The target is a DUF982 domain-containing protein from Bradyrhizobium.

Target sequence: MAIYLHLQTHGMAPKEIACITKAYEQTLRALCVKDRDDPLTELVAKTIIKFAQTGIKDPALISAQAISELEMR

Starting antibody Fv, with heavy (HC) and light (LC) chains each numbered sequentially: VH: EVQLVESGGGLIQPGGSLRLSCAASGLRGRIPLMSWVRQAPGKGLEWVSVILILGDTSYADSVKGRFTISRDNSKNTLYLQMNSLRAEDTAVYYCARLHLFTYSWGQGTLVTVSS VL: DIQMTQSPSSLSASVGDRVTITCQASQDISKNLNWYQQKPGKAPKLLIYDASKLETGVPSRFSGSGSGTDFTFTISSLQPEDIATYYCQQGANLPLTFGQGTRLEIK

Predicted structure:
């Protein structure tokens, strides 16, 4: 589940990690991803981190943007 | 191309209620973030409320407890229930969708609260 | 809430002038800053997103710059059709707050 997320957040401040983690969990719930080993989980994590890196600080905004991008595909 | 059309505005007395609707068309997938933004005559834009993909809502302090945002995903329609209206609620109300960093706006619907 | 302070509140300029409007955020918003044009009786129209990116169909005389807390919107050569009110808006945190607006007039 979180191996990619864990590696990519190494060295970040605890608040940043919490924000990314919350956005990730919200996104999985919204997309109805039940299996944390689902290959989609890596794409979700990558997308969450991408939007978090744009400086958005609100987990709900990050999740909303990620869902918009993922559902356009 | 996304189109947002607001309706339900009108003249109402202080203390009254109105329900605004925003019909959305041209969408791909669900609407993850919908918002109401208002503009009093001659004034700037003021964020009013947002509803998120999971149904969580947030409100400006000036409308908390009086306004309720909701949506019907099967109809791609956003609602704003406005209760206990005050003169300072007089404004054009815009429906807005946030998609990939940009707002798409409706044309607005005028709400006038006057004795 | 992130407060957006826009300056000036009103501005008069001649056709062909370079016009500059500034916007300051109360905390770091990186490049999450949009600029809108609003003409009387119309909905706001997006001109610039992500601080500096032109929306499709927007003339190249419009530009934006900045990051962090200080942002600038520029019209390189003012045209008569640019008479409007201009707003900045941050997209980093809810609520998605707006500047108070800059009313632009032609003299």

Every effect reported here rests on how a prediction model rates the interface, so structures and outcomes alike are computed, not measured.

Problem: What happens when the starting design takes HC Leu54→Val, LC Asn32→Gln and LC Leu94→Trp?

Solution: A predicted loss. Neither version can be placed reliably on the target, so contacts cannot explain it. The start remains the parent, the best design so far and the base for the next step.

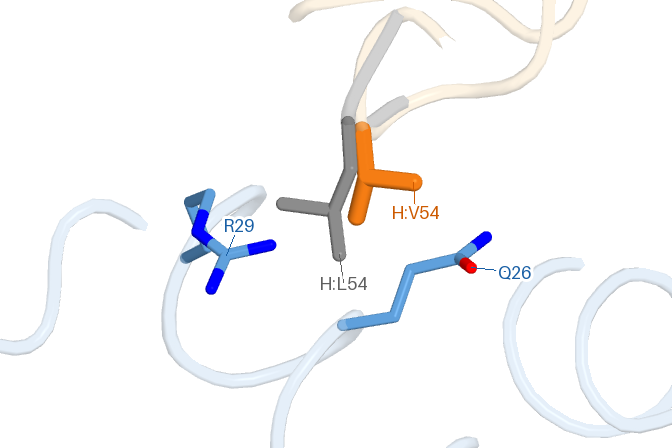
HC Leu54→Val near target Gln26 and Arg29, with the old binder laid onto the new pose, the old side chain gray, the new one orange and target residues blue. The close-ups each come from a single predicted structure, whose polar contacts are dashed; some don't hold up in repeat predictions, and the text doesn't count them.

Problem: How do HC Arg30→Asn, Leu100→Gly and Phe101→Tyr fare together?

Solution: The prediction is about level. Altering the first and third HC loops this way leaves the docking uncertain, and the parent stays.

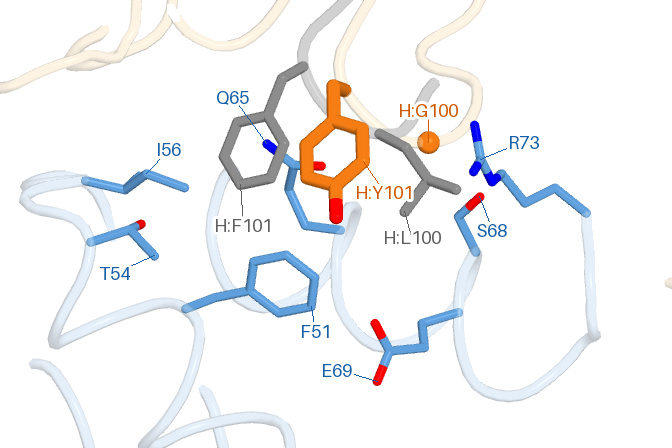
HC Leu100→Gly and Phe101→Tyr, with target residues including Phe51, Gln65, Ser68 and Glu69.

Problem: What does LC Leu96→Tyr do alone?

Solution: It gives a predicted loss and is dropped. The larger, more polar ring may suit the third LC loop less well than leucine, but there is no dependable pose to check.

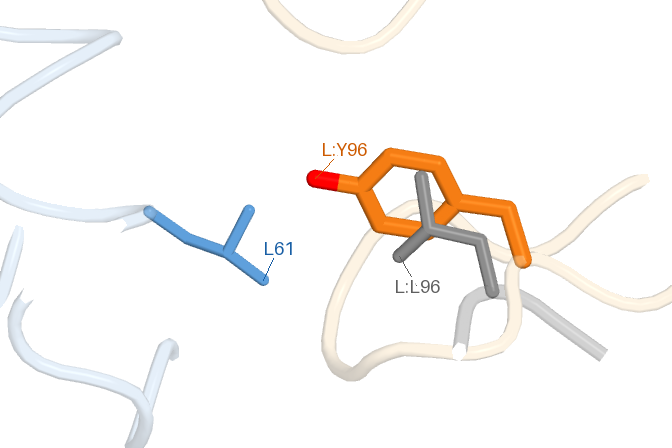
LC Leu96→Tyr beside target Leu61.

Problem: What about LC Gln27→Arg, Ala92→Gly and Leu94→Phe?

Solution: This step is a predicted loss, so the parent stands. With the binding mode still unresolved, the cause is unclear.

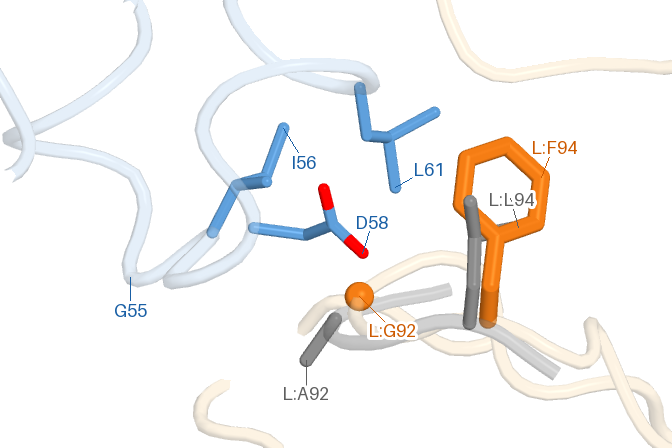
LC Ala92→Gly and Leu94→Phe, with target Gly55, Ile56, Asp58 and Leu61.

Problem: What comes of LC Gly91→Leu?

Solution: A large predicted gain, and a new parent. The antibody now takes a definite pose, although the new leucine, in the third LC loop, only grazes target Ile56 and Leu61. So little contact hardly explains the effect. Replacing flexible glycine with a hydrophobic side chain may steady the loop or fill space between the binder's own loops.

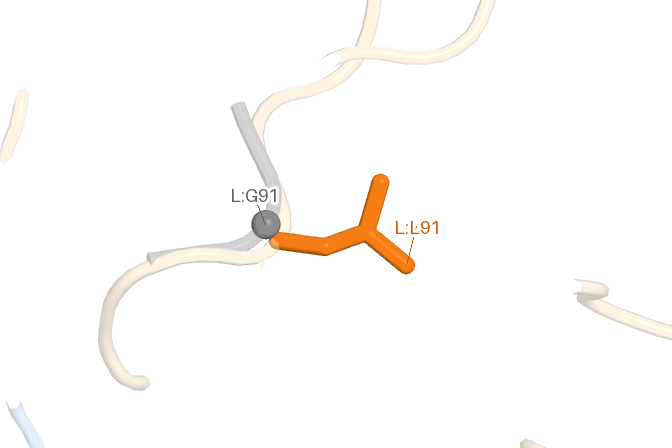
LC Gly91→Leu, with no target residue close enough to draw.

Problem: How does this parent respond to HC His99→Pro with LC Leu94→Glu and Leu96→Gln?

Solution: With a large predicted loss, and the changes are discarded. In the parent, HC His99 rests against target Ser68, while LC Leu94 and Leu96 meet target Asp58 and Leu61 respectively. The variant no longer docks reliably. Proline may distort its loop, glutamate may repel the aspartate, and glutamine is a poor partner for leucine, but this step cannot separate those effects.

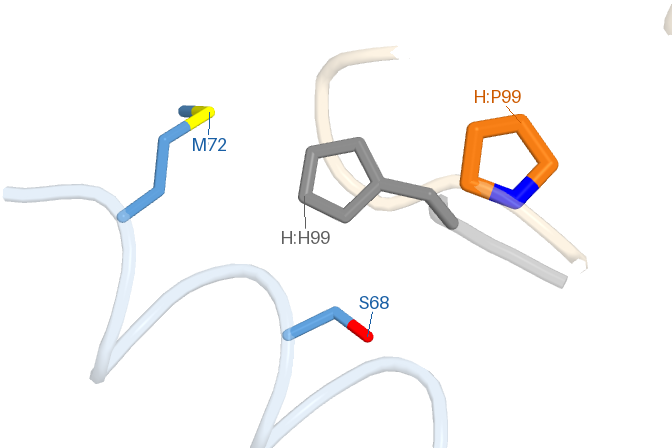
HC His99→Pro near target Ser68 and Met72, with the variant laid onto the parent's pose.

Problem: Where do HC Arg30→Leu, LC Ala92→Gly and LC Asn93→Thr lead?

Solution: To a predicted draw, which leaves the parent in place. HC position 30 gives up a salt bridge to target Glu71 and a hydrogen bond to the backbone of target Ala30, though leucine still lies against that glutamate. LC Gly92 keeps the backbone hydrogen bond with target Lys57, which needs no side chain. LC Thr93 loses the packing against that lysine, while the LC Leu94 backbone gains a bond to target Asp58, perhaps offsetting the losses.

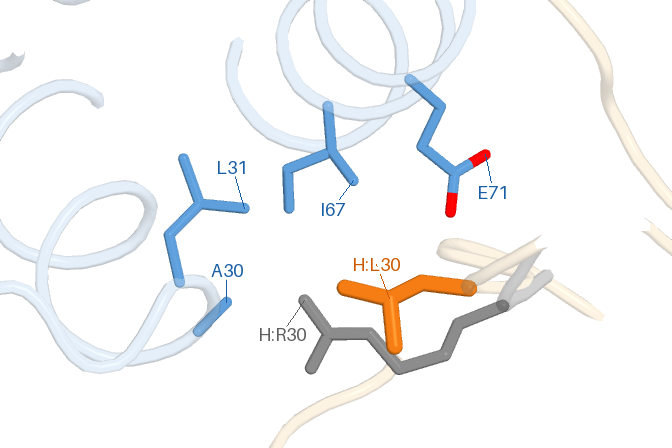
HC Arg30→Leu with target Ala30, Leu31, Ile67 and Glu71.

Problem: What is the effect of HC Arg28→Lys?

Solution: The prediction hardly moves, and the parent is kept. The arginine, in the first HC loop, only brushes target Glu71, and lysine makes no lasting contact. The charge is preserved, and there seems little to lose here.

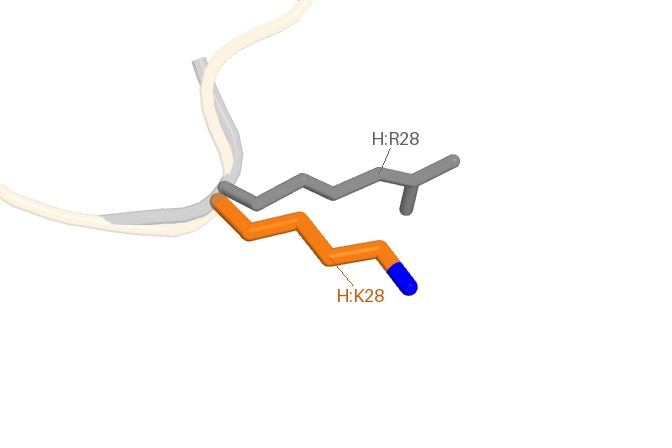
HC Arg28→Lys, with no target residue in drawing range.

Problem: What follows from HC Leu52→Glu, LC Asn32→Asp and LC Asn93→Ile?

Solution: A large predicted loss, so none is kept. HC Glu52 presses against target Ala60, which leucine only skimmed. LC position 32 shifts its hydrogen bond from the backbone of target Thr54 to that of Ile56, and LC Ile93 still meets target Lys57. Contacts are even added elsewhere. A plausible cost is partly burying two negative charges that form no salt bridge with the target.

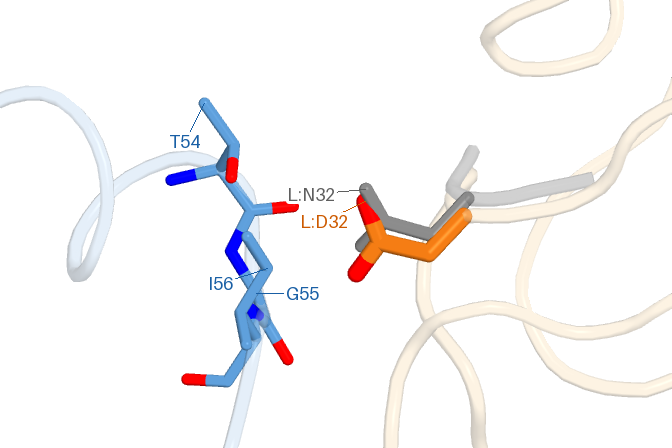
LC Asn32→Asp beside target Thr54, Gly55 and Ile56.

Problem: How does HC Pro32→Asp fare on its own?

Solution: The result is a predicted loss, and proline stays. It nestles against Ala64, Ile67 and Ser68 on a target helix, whereas aspartate holds no stable contact. HC Ile31, Ile53 and Leu54 pick up contacts without making up the difference. This largely nonpolar patch appears to prefer a compact ring to a charge.

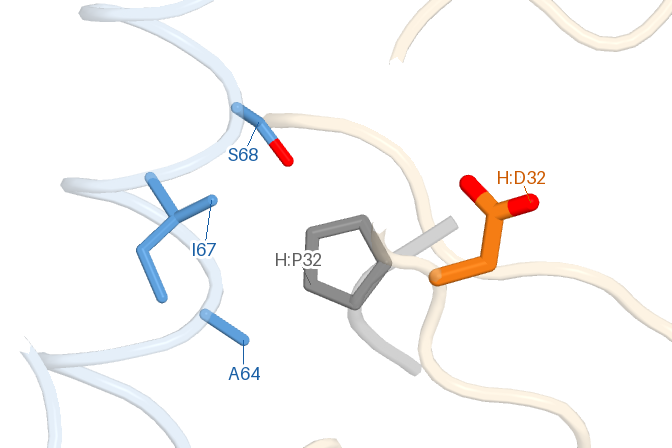
HC Pro32→Asp with target Ala64, Ile67 and Ser68.

Problem: What do HC Ile53→Leu, Thr102→Lys and Tyr103→Val do together?

Solution: They bring a predicted gain, and all three enter the parent. HC position 53 lies against target Ile67 before and after, while HC positions 102 and 103 have no persistent target contact in either version. Nearby HC Leu100 newly reaches target Phe51, so the third HC loop may sit more favorably, though no single change can take the credit.

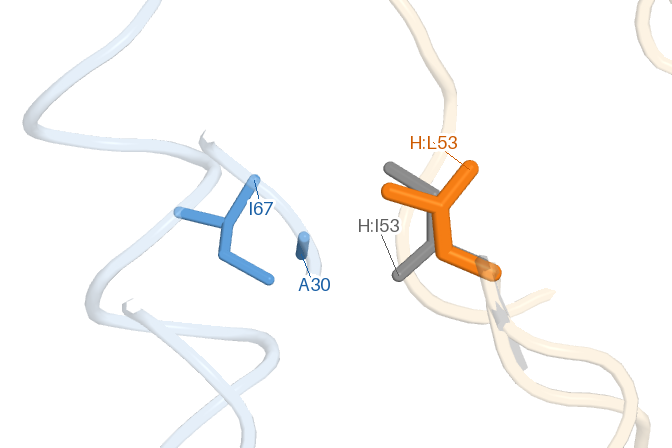
HC Ile53→Leu with target Ala30 and Ile67.

Problem: What happens with HC Pro32→Phe, Leu52→Ile and Leu54→Trp?

Solution: The predicted loss is large, and the parent holds. HC Phe32 keeps target Ile67 and Ser68 but trades Ala64 for Glu71. HC positions 52 and 54 still touch target Ala60 and Ala30 respectively, while HC Leu100 loses target Phe51. The two bulky rings may nudge the antibody out of a close fit.

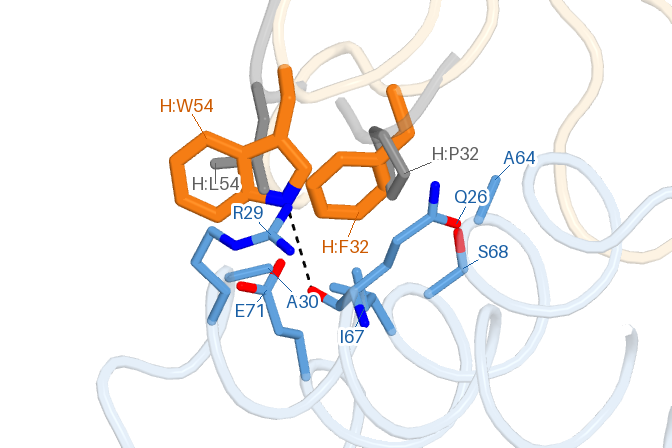
HC Pro32→Phe and Leu54→Trp, with target residues including Ala30, Ala64, Ile67 and Glu71.

Problem: How about HC Met34→Ile, Leu52→Asn and Thr57→Ser?

Solution: A predicted gain makes this the new parent. HC Asn52 lets go of target Ala60, and HC positions 34 and 57 make no sustained target contact before or after. HC Leu54, however, adds a contact with target Gln26. The benefit may come indirectly from loop shape, and it belongs to the three changes as a set.

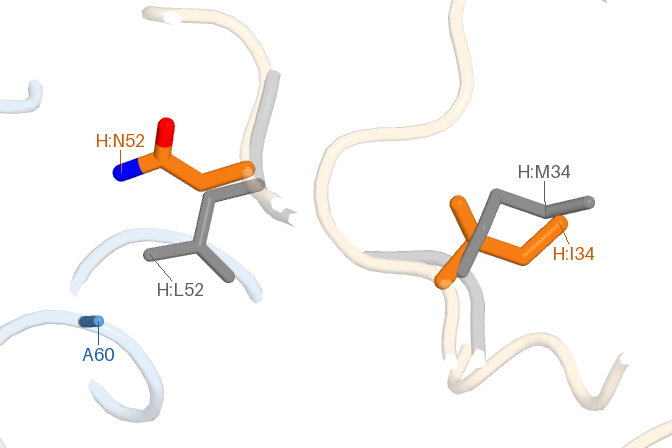
HC Leu52→Asn and Met34→Ile, with target Ala60.

Problem: What results from HC Leu100→Phe, LC Asn32→Gly and LC Leu94→Arg?

Solution: A large predicted loss, and the parent is retained. HC Phe100 keeps leucine's partners. LC Arg94 gains a salt bridge to target Asp58 but leaves target Leu61, and LC Gly32 loses the hydrogen bond to the backbone of target Thr54. Some contacts appear elsewhere, but HC Leu98, HC His99 and LC Gln27 lose theirs with target Gln65, Ser68 and Lys57. A new salt bridge apparently cannot pay for this wider rearrangement.

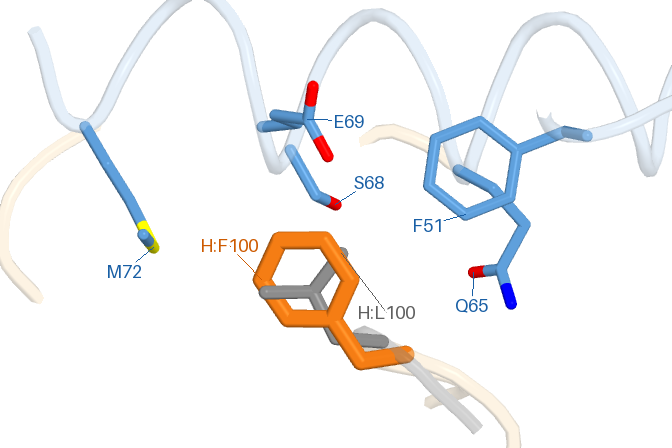
HC Leu100→Phe among target Phe51, Gln65, Ser68, Glu69 and Met72.

Problem: What does LC Leu91→Ile do?

Solution: It is roughly neutral in the prediction, so leucine stays. Both side chains make only glancing contact with target Ile56 and Leu61, and a new contact between HC Phe101 and target Thr54 brings no clear benefit. Hydrophobic bulk may matter more here than exact branching.

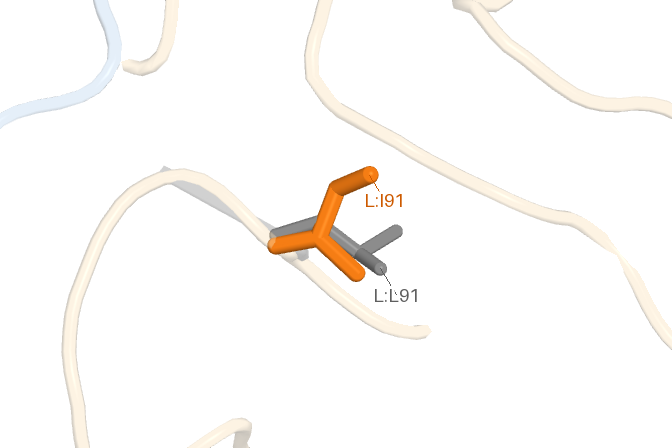
LC Leu91→Ile, with no target residue near enough to show.

The best design overall is a large predicted gain over the start and has a confidently modelled interface. It carries LC Gly91→Leu and HC Met34→Ile, Leu52→Asn, Ile53→Leu, Thr57→Ser, Thr102→Lys and Tyr103→Val.

Final sequence: VH: EVQLVESGGGLIQPGGSLRLSCAASGLRGRIPLISWVRQAPGKGLEWVSVINLLGDSSYADSVKGRFTISRDNSKNTLYLQMNSLRAEDTAVYYCARLHLFKVSWGQGTLVTVSS VL: DIQMTQSPSSLSASVGDRVTITCQASQDISKNLNWYQQKPGKAPKLLIYDASKLETGVPSRFSGSGSGTDFTFTISSLQPEDIATYYCQQLANLPLTFGQGTRLEIK

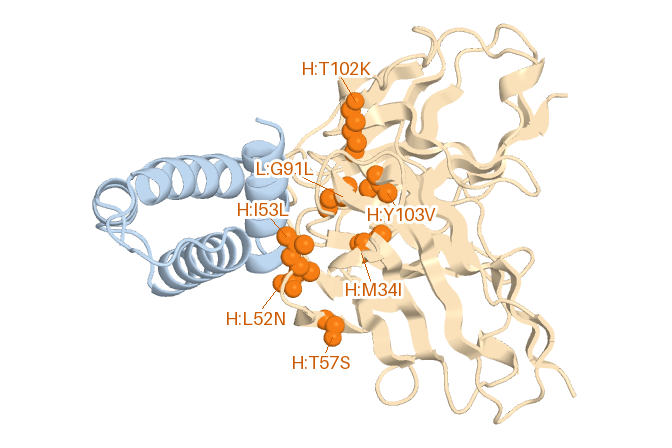
The final complex, with the target pale blue, the binder pale orange and side chains that differ from the start as orange spheres.

Against the target's helices, the predictions favor moderately sized hydrophobic side chains. HC Pro32, Leu33 and Leu53 cover the patch of target Ala64, Ile67 and Ser68, while HC Leu54 meets target Gln26, Arg29 and Ala30. HC Leu100 sits among target Phe51, Ser68, Glu69 and Met72, with HC Phe101 also against Phe51. LC Leu94 and Leu96 cover target Leu61.

Around target Thr54 and Lys57, the favored design uses hydrogen bonds, including those from the neutral polar side chains of LC Gln27, Ser30 and Asn32. The salt bridge from HC Arg30 to target Glu71 appears replaceable. Positions with little direct contact matter too: the predictions favor leucine or isoleucine over glycine at LC 91.

They disfavor aspartate at HC 32. Less certainly, because these changes come in groups, they disfavor large rings at HC 32 and 54, proline at HC 99, acids at HC 52 and LC 32, glycine at LC 32, and charged or polar replacements for the leucines at LC 94 and 96.